Side-chain replacements in a minibinder against a DUF7740 domain-containing protein

The surface that the binder covered on this DUF7740 domain-containing protein was largely helical. At its center lay a hydrophobic patch of leucine, valine and alanine side chains, bordered by arginines, a few acidic residues and a short strand. The binder was a helical protein of 78 residues. All structures were models, and every effect on binding described here was calculated rather than measured.

Target sequence: MNLLRYLTSPAGITVAELAARTGASVVQVRAGLVALEAAGEAVRERGAVGQPHRWWRVGARPLGKLDVLLAMVLAARLHPGAKRLRAVFDRLAHRSADPAVSQILAMARRSSAPHQLAEQALRFYAEEVGLG

Starting binder sequence: SSQEKLERPVREDPEQFRRALNVIVEAYALESPEIGRALRRELSELMREFEEGGLSASEAIREAVSALSRQDRRLEAQ

Predicted starting complex, target first:
């Protein structure tokens, strides 16, 4: 059963929704999704409180602004080897609908040092969560 | 201080920290599924230990950066 083609929606999909769309049982679908997760091809997140998990193909899940900002701060703590991670974050930036994330990444592309990137991202994160 | 500005939200909102780590894992998984799987395993163990109270926020950040650095070096060596 090839479940990956059903995992591309930005909203994600539940086991029940996927079972309905494929005609497969909930047990079969859950087992397939767990196998994809173990293979590193699918990810899941709990939805609203009390709701079932939603699943995505790796790369299809929308990126939250605060999640990305904190991730950038953490990645910038890497030594010069983080150039690869920054390039990968550039690849991910267009999947965020948030202009602030896109702007931070555009500014970071002009920076030559991970510390400048970290300071920029940390300032935006702190401002957003009210730390100062 | 910038360290306190990072440590406080990690300490106060471990779920936010987990989500941020998952962003990084996904970024690496797009480039190398093998590296993504390795990071998911290491960072999941780290988060379990942190949420159980076995690590301070400072230690959790340090361990996460260490794991990322190791896997980043593996990816560069490929």
């Amino acid at each position: 059963m090839n479940l990956l083609r059903y995992l591309t929606s930005p909203a994600g999909i539940t086991v029940a929704e996927l079972a309905a769309r494929t005609g497969a049982s909930v047990v079969q679908v859950r087992a397939g999704l767990v196998a994809l997760e173990a293979a590193g091809e699918a990810v899941r997140e709990r939805g609203a409180v009390g709701q079932p998990h939603r699943w995505w193909r790796v790369g299809a899940r929308p990126l939250g602004k605060l999640d990305v900002l904190l991730a950038m701060v953490l990645a910038a703590r890497l030594h010069p080897g983080a150039k690869r991670l920054r390039a990968v974050f550039d690849r991910l930036a267009h999947r965020s609908a948030d202009p602030a994330v896109s702007q931070i990444l555009a500014m970071a592309r002009r920076s030559s040092a991970p510390h400048q990137l970290a300071e920029q991202a940390l300032r935006f994160y702190a401002e957003e969560v009210g730390l100062g | 201080s910038s360290q306190e500005k990072l440590e406080r939200p990690v300490r106060e909102d471990p779920e936010q920290f987990r989500r941020a780590l998952n962003v990084i894992v996904e970024a690496y998984a797009l480039e190398s599924p093998e590296i993504g799987r390795a990071l998911r395993r290491e960072l999941s163990e780290l988060m379990r230990e942190f949420e159980e109270g076995g690590l301070s926020a400072s230690e959790a950040i340090r361990e996460a950066v260490s794991a990322l650095s190791r896997q980043d070096r593996r990816l560069e060596a490929q």

Each variant was compared with the parent, meaning the best design up to that point. Replacements always refer to the binder.

The first variant, A20Q+V23M, altered two small residues in helix 2. A20 rested on target L70 and A71, and V23 on target L63, D67 and A71. The pair was predicted to be strongly deleterious. No reliable binding geometry emerged, which suggested that one or both larger side chains did not fit against the target helix.

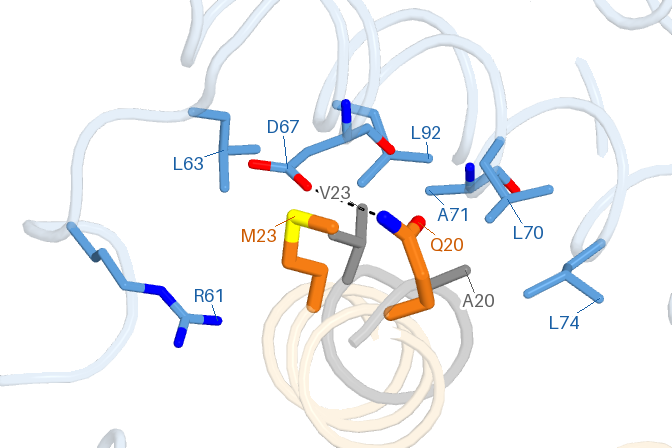
A20Q+V23M near target R61, L63, D67, L70, A71, L74 and L92, with old side chains in gray, new ones in orange and target residues in blue. In every panel, a dashed line is a polar contact in that particular model; some don't hold up in repeat predictions, and the text doesn't count them.

In Q16L+A27L, leucines replaced Q16, which touched target L66 and hydrogen-bonded to target D67, and A27, which lay against target V88. The predicted effect was neutral. L16 met target L66, D67 and Y125, and L27 reached target L92. The new packing may have been offset by the loss of the hydrogen bond and of some contacts at binder A20, V23 and R37.

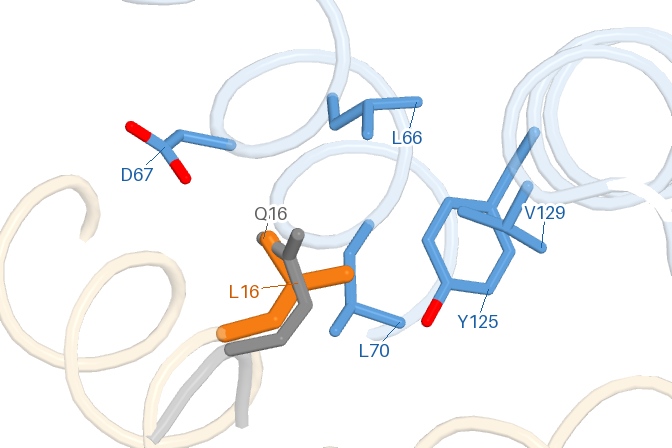
Q16L with target L66, D67, L70, Y125 and V129.

F17K put a lysine in place of a ring that leaned on target L74. Affinity was expected to fall sharply. The binder could not be placed with confidence, plausibly because a flexible, charged side chain is a poor partner for leucine.

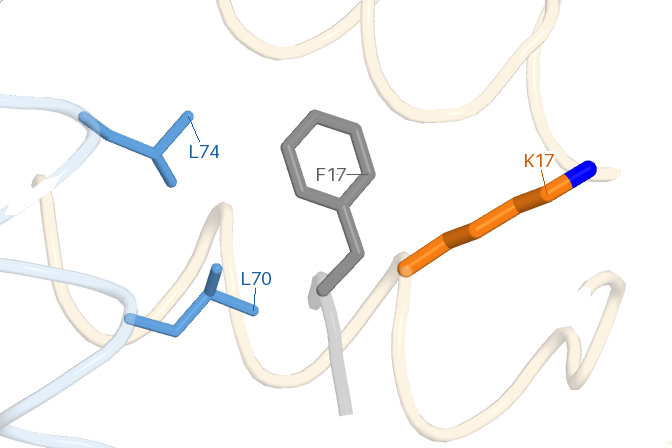
F17K, superimposed on the parent's pose, with target L70 and L74.

F17Y+Y28A added a hydroxyl to the same ring and shortened Y28, which only grazed target L78 and V88. This variant was predicted to be deleterious. Its binding mode was uncertain, and the cost could have come from the more polar ring, the missing tyrosine or both.

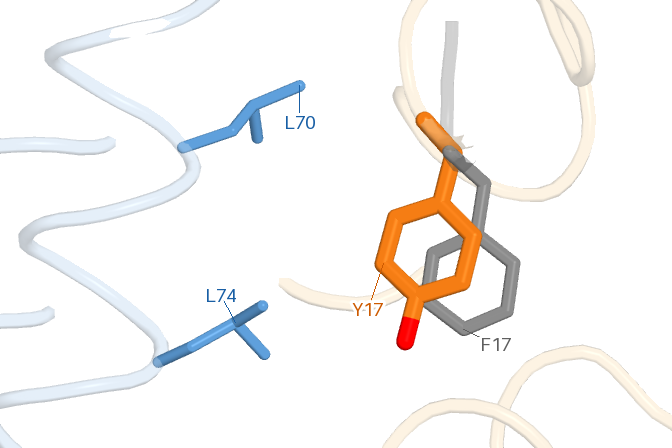
F17Y beside target L70 and L74.

F17E+D72R combined an acid at the contact with target L74 and a charge reversal in helix 4, where D72 brushed target R84. A large reduction in affinity was predicted, with no dependable model of the complex. Charge beside a leucine and an arginine near another arginine were both possible liabilities.

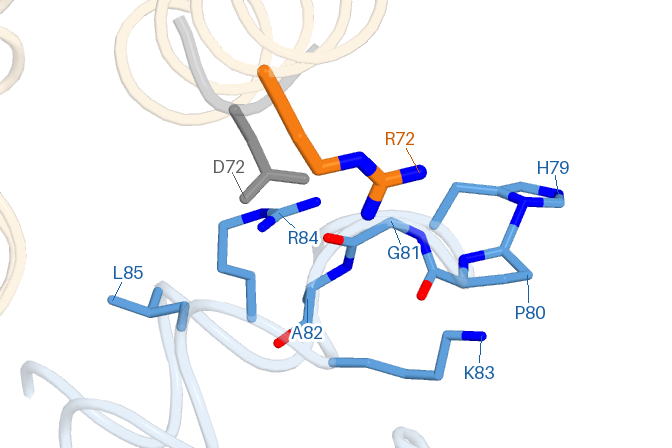
D72R, superimposed on the parent's pose, with target H79, P80, G81, A82, K83, R84 and L85.

In R19Y+V23M, the original arginine formed a salt bridge with target D67, and the valine sat against target L63, D67 and A71. The combination was predicted to be highly deleterious, and its contacts could not be assigned. Both variants containing V23M had now fared badly, consistent with limited room at that position, although removing the salt bridge could also explain this result.

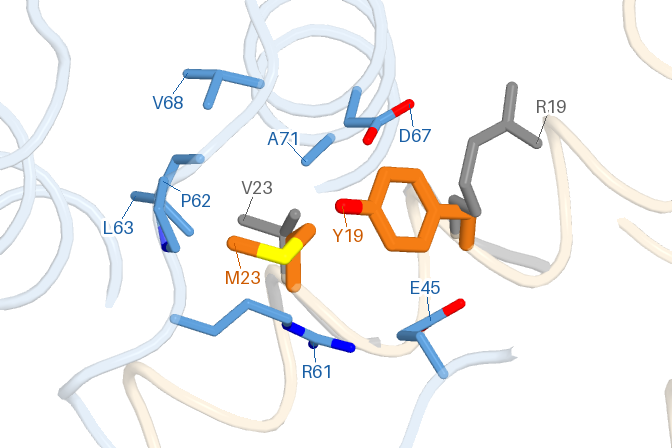
R19Y+V23M, superimposed on the parent's pose, with target E45, R61, P62, L63, D67, V68 and A71.

A20L enlarged the alanine facing target L70 and A71. This single replacement was expected to reduce affinity greatly. No convincing bound arrangement was found. Since leucine is chemically suited to a hydrophobic patch, size was the likely problem: closely packed helices may leave space for little more than a methyl group.

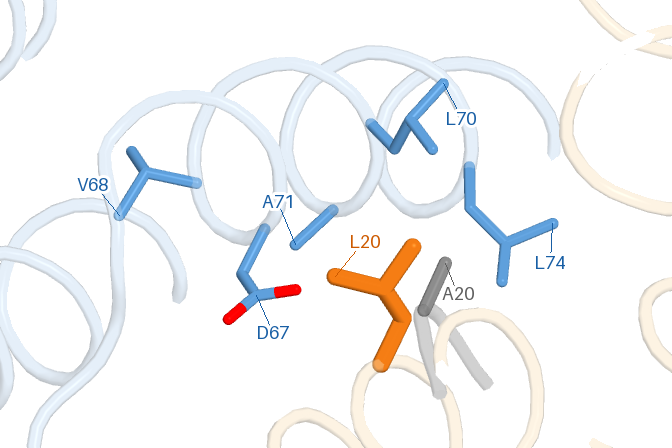
A20L with target D67, V68, L70, A71 and L74.

I24L exchanged the isoleucine lying on target A71 and L74 for its isomer. It was predicted to be strongly beneficial, and the variant became the parent. L24 touched the same two residues, while binder R37 lost its packing against target G40, so the contacts did not explain the gain. Leucine branches farther from the backbone and favors helices more than isoleucine does, either of which may have improved the fit.

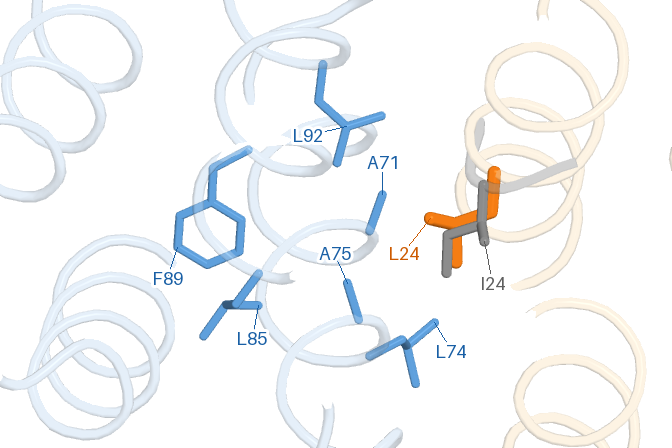
I24L with target A71, L74, A75, L85, F89 and L92.

E26A shortened a glutamate that, in the new parent, touched target V43 and formed salt bridges with target R61 and R95. The expected loss of affinity was large. A26 only skimmed target G59 and R95, and binder L30 lost contact with target V58. Binder R19 gained a salt bridge to target E45 but also approached the like charge of target R61. The lost ion pairs probably went without adequate compensation.

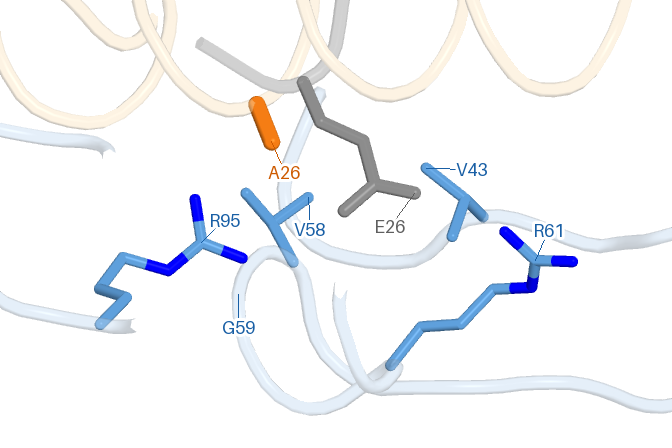
E26A with target V43, V58, G59, R61 and R95.

E26S replaced the same bridging glutamate with a small polar residue. This too was predicted to be strongly deleterious. S26 made no lasting contact, binder R19 again lay near target R61, and binder R40 settled against target V43. A short, neutral hydroxyl apparently could not stand in for the carboxylate.

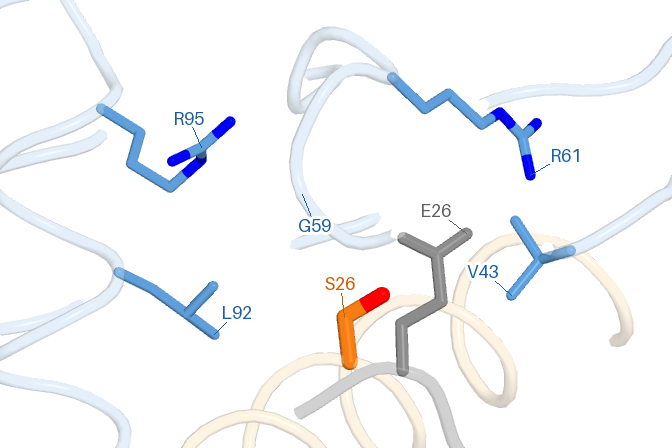
E26S with target V43, G59, R61, L92 and R95.

E26A+E49R removed those salt bridges and reversed the charge of E49, a helix 3 residue with no persistent target partner. Reduced affinity was predicted. A26 made marginal contact with target V58 and G59, and binder L30 again lost its hold on target V58. The penalty was milder than for E26A alone, but R49 found no steady partner that would explain why.

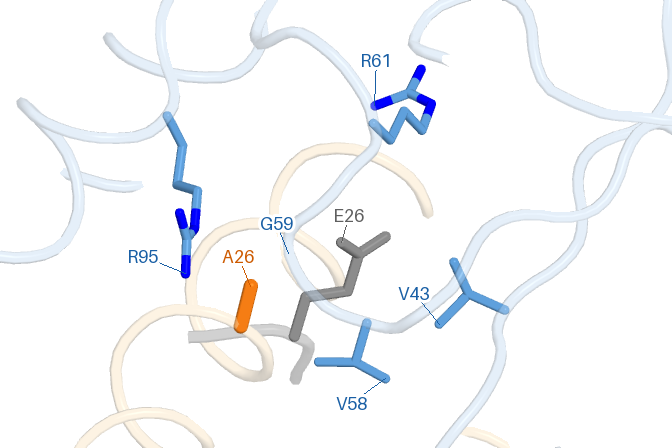
E26A with target V43, V58, G59, R61 and R95.

Near the start of helix 1, Q3D replaced a glutamine that hydrogen-bonded to target R77. Predicted affinity was essentially unchanged, and the parent was retained. D3 formed a salt bridge with the same arginine. An ion pair near a chain end may gain little over a hydrogen bond, because water competes for both charges.

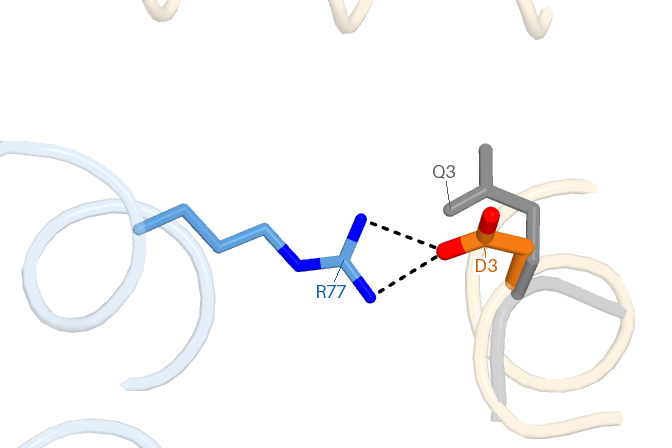
Q3D beside target R77.

E26A+R40G truncated the glutamate paired with target R61 and R95, along with a helix 3 arginine that lightly touched target E37, G40 and V43. The pair was predicted to be beneficial, and both replacements were carried forward. Neither new residue made much contact. Elsewhere, binder E15 gained packing against target R46, and binder R18 formed a salt bridge with target E37 while nearing the like charge of target R44. Binder L30 and R37 lost their contacts with target V58 and A39, respectively.

Because E26A alone had been predicted to be strongly deleterious in the same parent, the reversal depended on R40G. Removing the long arginine may have let the binder settle differently, although R40G was never examined by itself.

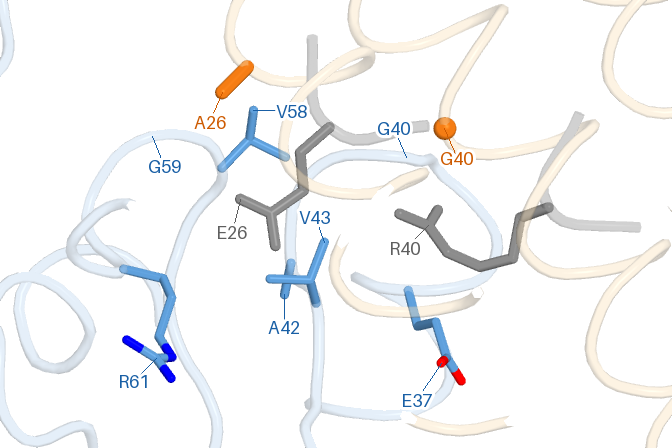
E26A+R40G with target E37, G40, A42, V43, V58, G59 and R61.

R8P+L21I changed R8, which rested on target L131, and L21, which scarcely reached target L74. The variant was expected to reduce affinity. I21 remained marginal and P8 had no stable contact. Although binder A20 gained target L74, binder Q3, L6 and P9 lost their links to target R77, V73 and Y125, respectively. These losses suggested that a second consecutive proline distorted helix 1, but L21I may have contributed.

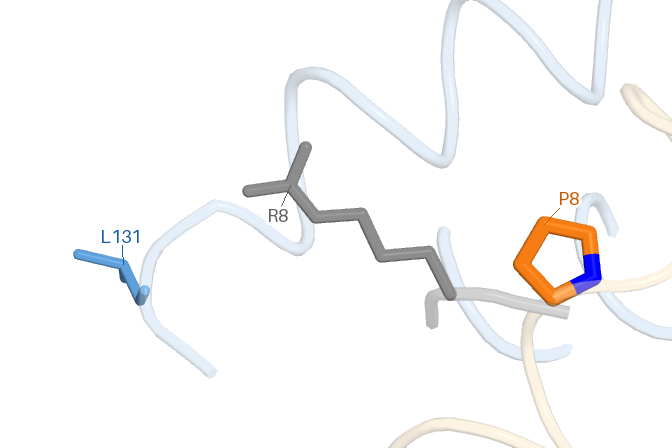
R8P beside target L131.

Q16R replaced a glutamine that now touched target L66 and Y125 and hydrogen-bonded to target D67. It was predicted to be neutral and was not kept. R16 preserved the packing and formed a salt bridge with target D67, so the two long polar side chains seemed to do equivalent work.

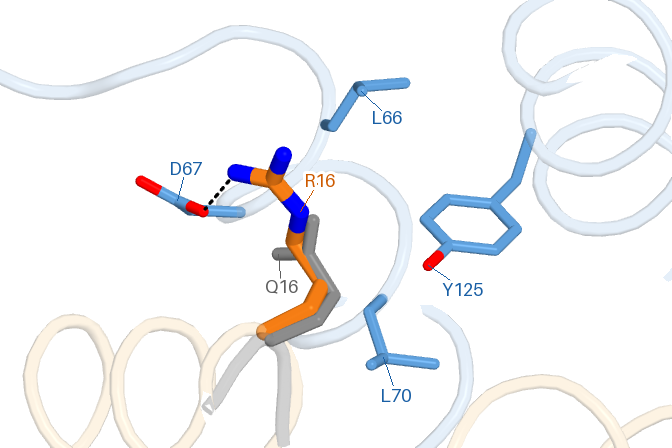
Q16R with target L66, D67, L70 and Y125.

Q16F+R41T changed that glutamine together with R41, which lay against target A38 and A39. The predicted effect was deleterious. F16 touched target L70 and Y125, while T41 contacted target A38 and hydrogen-bonded to the backbone of target A38 and G40. These interactions perhaps failed to repay the lost bond to target D67 and the reduced packing of binder P9 and A20, though neither replacement could be blamed alone.

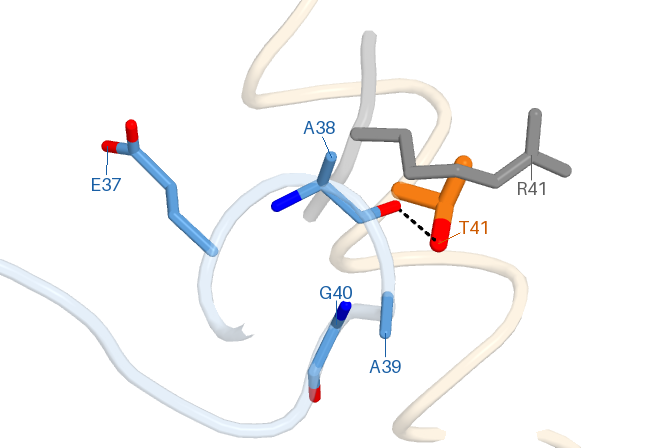
R41T with target E37, A38, A39 and G40.

Q3M+P9I replaced the glutamine bonded to target R77 and the proline resting on target Y125 and L131. Together they were expected to enhance affinity, and this variant became the parent. M3 hardly touched target R77, whereas I9 kept the proline's partners and added target L70. Broader hydrophobic packing and a more regular helix were plausible causes, but the two replacements were not separated.

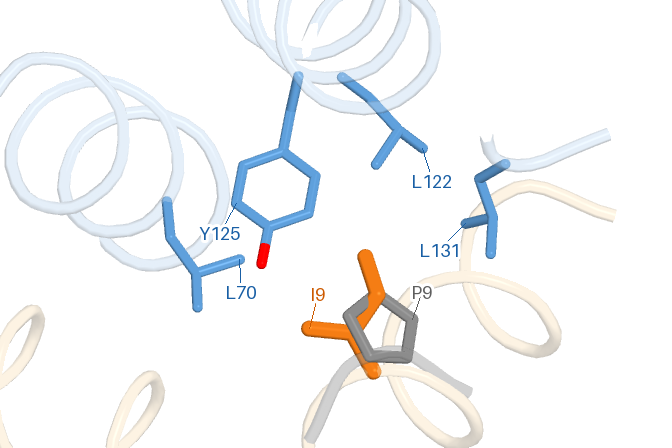
P9I with target L70, L122, Y125 and L131.

A20K+G36A enlarged the alanine on target L70 and A71 and a helix 3 glycine that brushed target G40. A steep drop in affinity was predicted. K20 lay on target L70 and L74, and A36 made only glancing contacts. Binder L6, I9 and Q16 lost packing against target V73, L70 and L66, respectively, while new contacts appeared at target R44 and E37. The lysine may have pushed the binder out of position, in keeping with the other enlargements of A20.

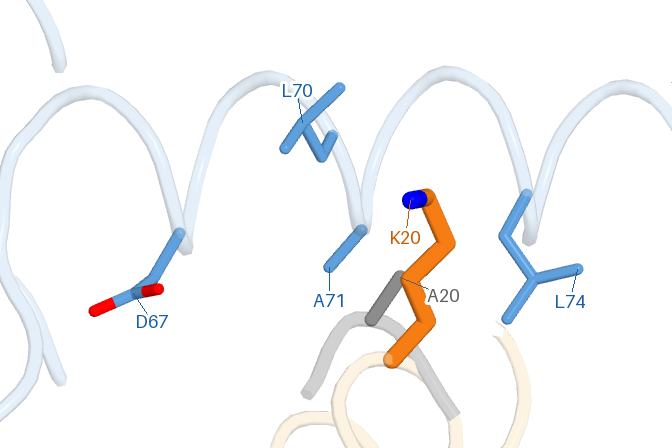
A20K with target D67, L70, A71 and L74.

F17R substituted arginine for the ring on target L74. It was predicted to be severely deleterious. R17 held no steady contact, and binder I9 and Q16 parted from target L70 and L66. Binder E15 exchanged a backbone hydrogen bond for a salt bridge with target R46, which apparently could not make up for the lost hydrophobic packing.

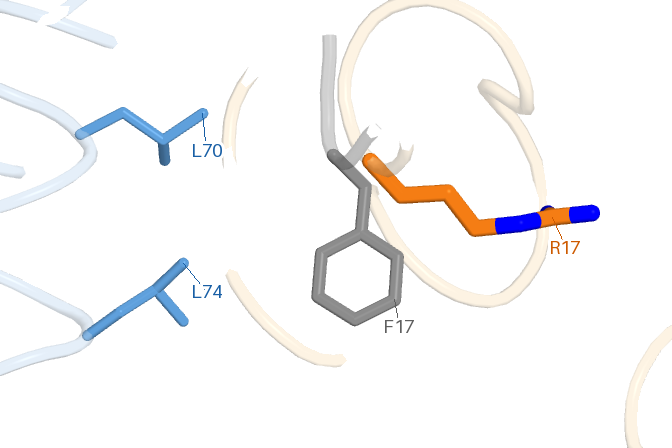
F17R beside target L70 and L74.

The best design of the series therefore carried Q3M+P9I+I24L+E26A+R40G. Its predicted binding was far better than that of the starting design, and its interface was modelled with confidence.

Final binder sequence: SSMEKLERIVREDPEQFRRALNVLVAAYALESPEIGRALGRELSELMREFEEGGLSASEAIREAVSALSRQDRRLEAQ

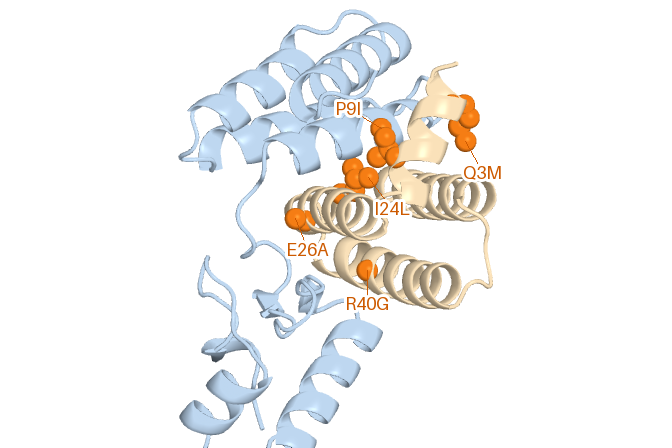
The final complex, with the target in pale blue, the binder in pale orange and the side chains that differ from the start as orange spheres.

Overall, the predictions favored a binder whose helix 2 fitted closely against target L70, A71 and L74. The preferred binder residues were phenylalanine at 17, alanine at 20 and leucine at 24, the last also reaching target F89 in the final model. Valine was retained at 23, although its only alternative was tested in pairs. Helix 1 extended the hydrophobic surface through L6 and I9, the latter favored together with M3.

Around this center, the predictions favored a long polar residue at binder position 16, either glutamine or arginine, to engage target D67, but gave no reward for turning a hydrogen bond into a salt bridge there or at position 3. Position 26 called for glutamate facing target R61 and R95, unless alanine there was accompanied by glycine at 40. The changes to avoid, according to the models, were charge at 17, bulk at 20, truncation of E26 alone and, less certainly, methionine at 23 and proline at 8.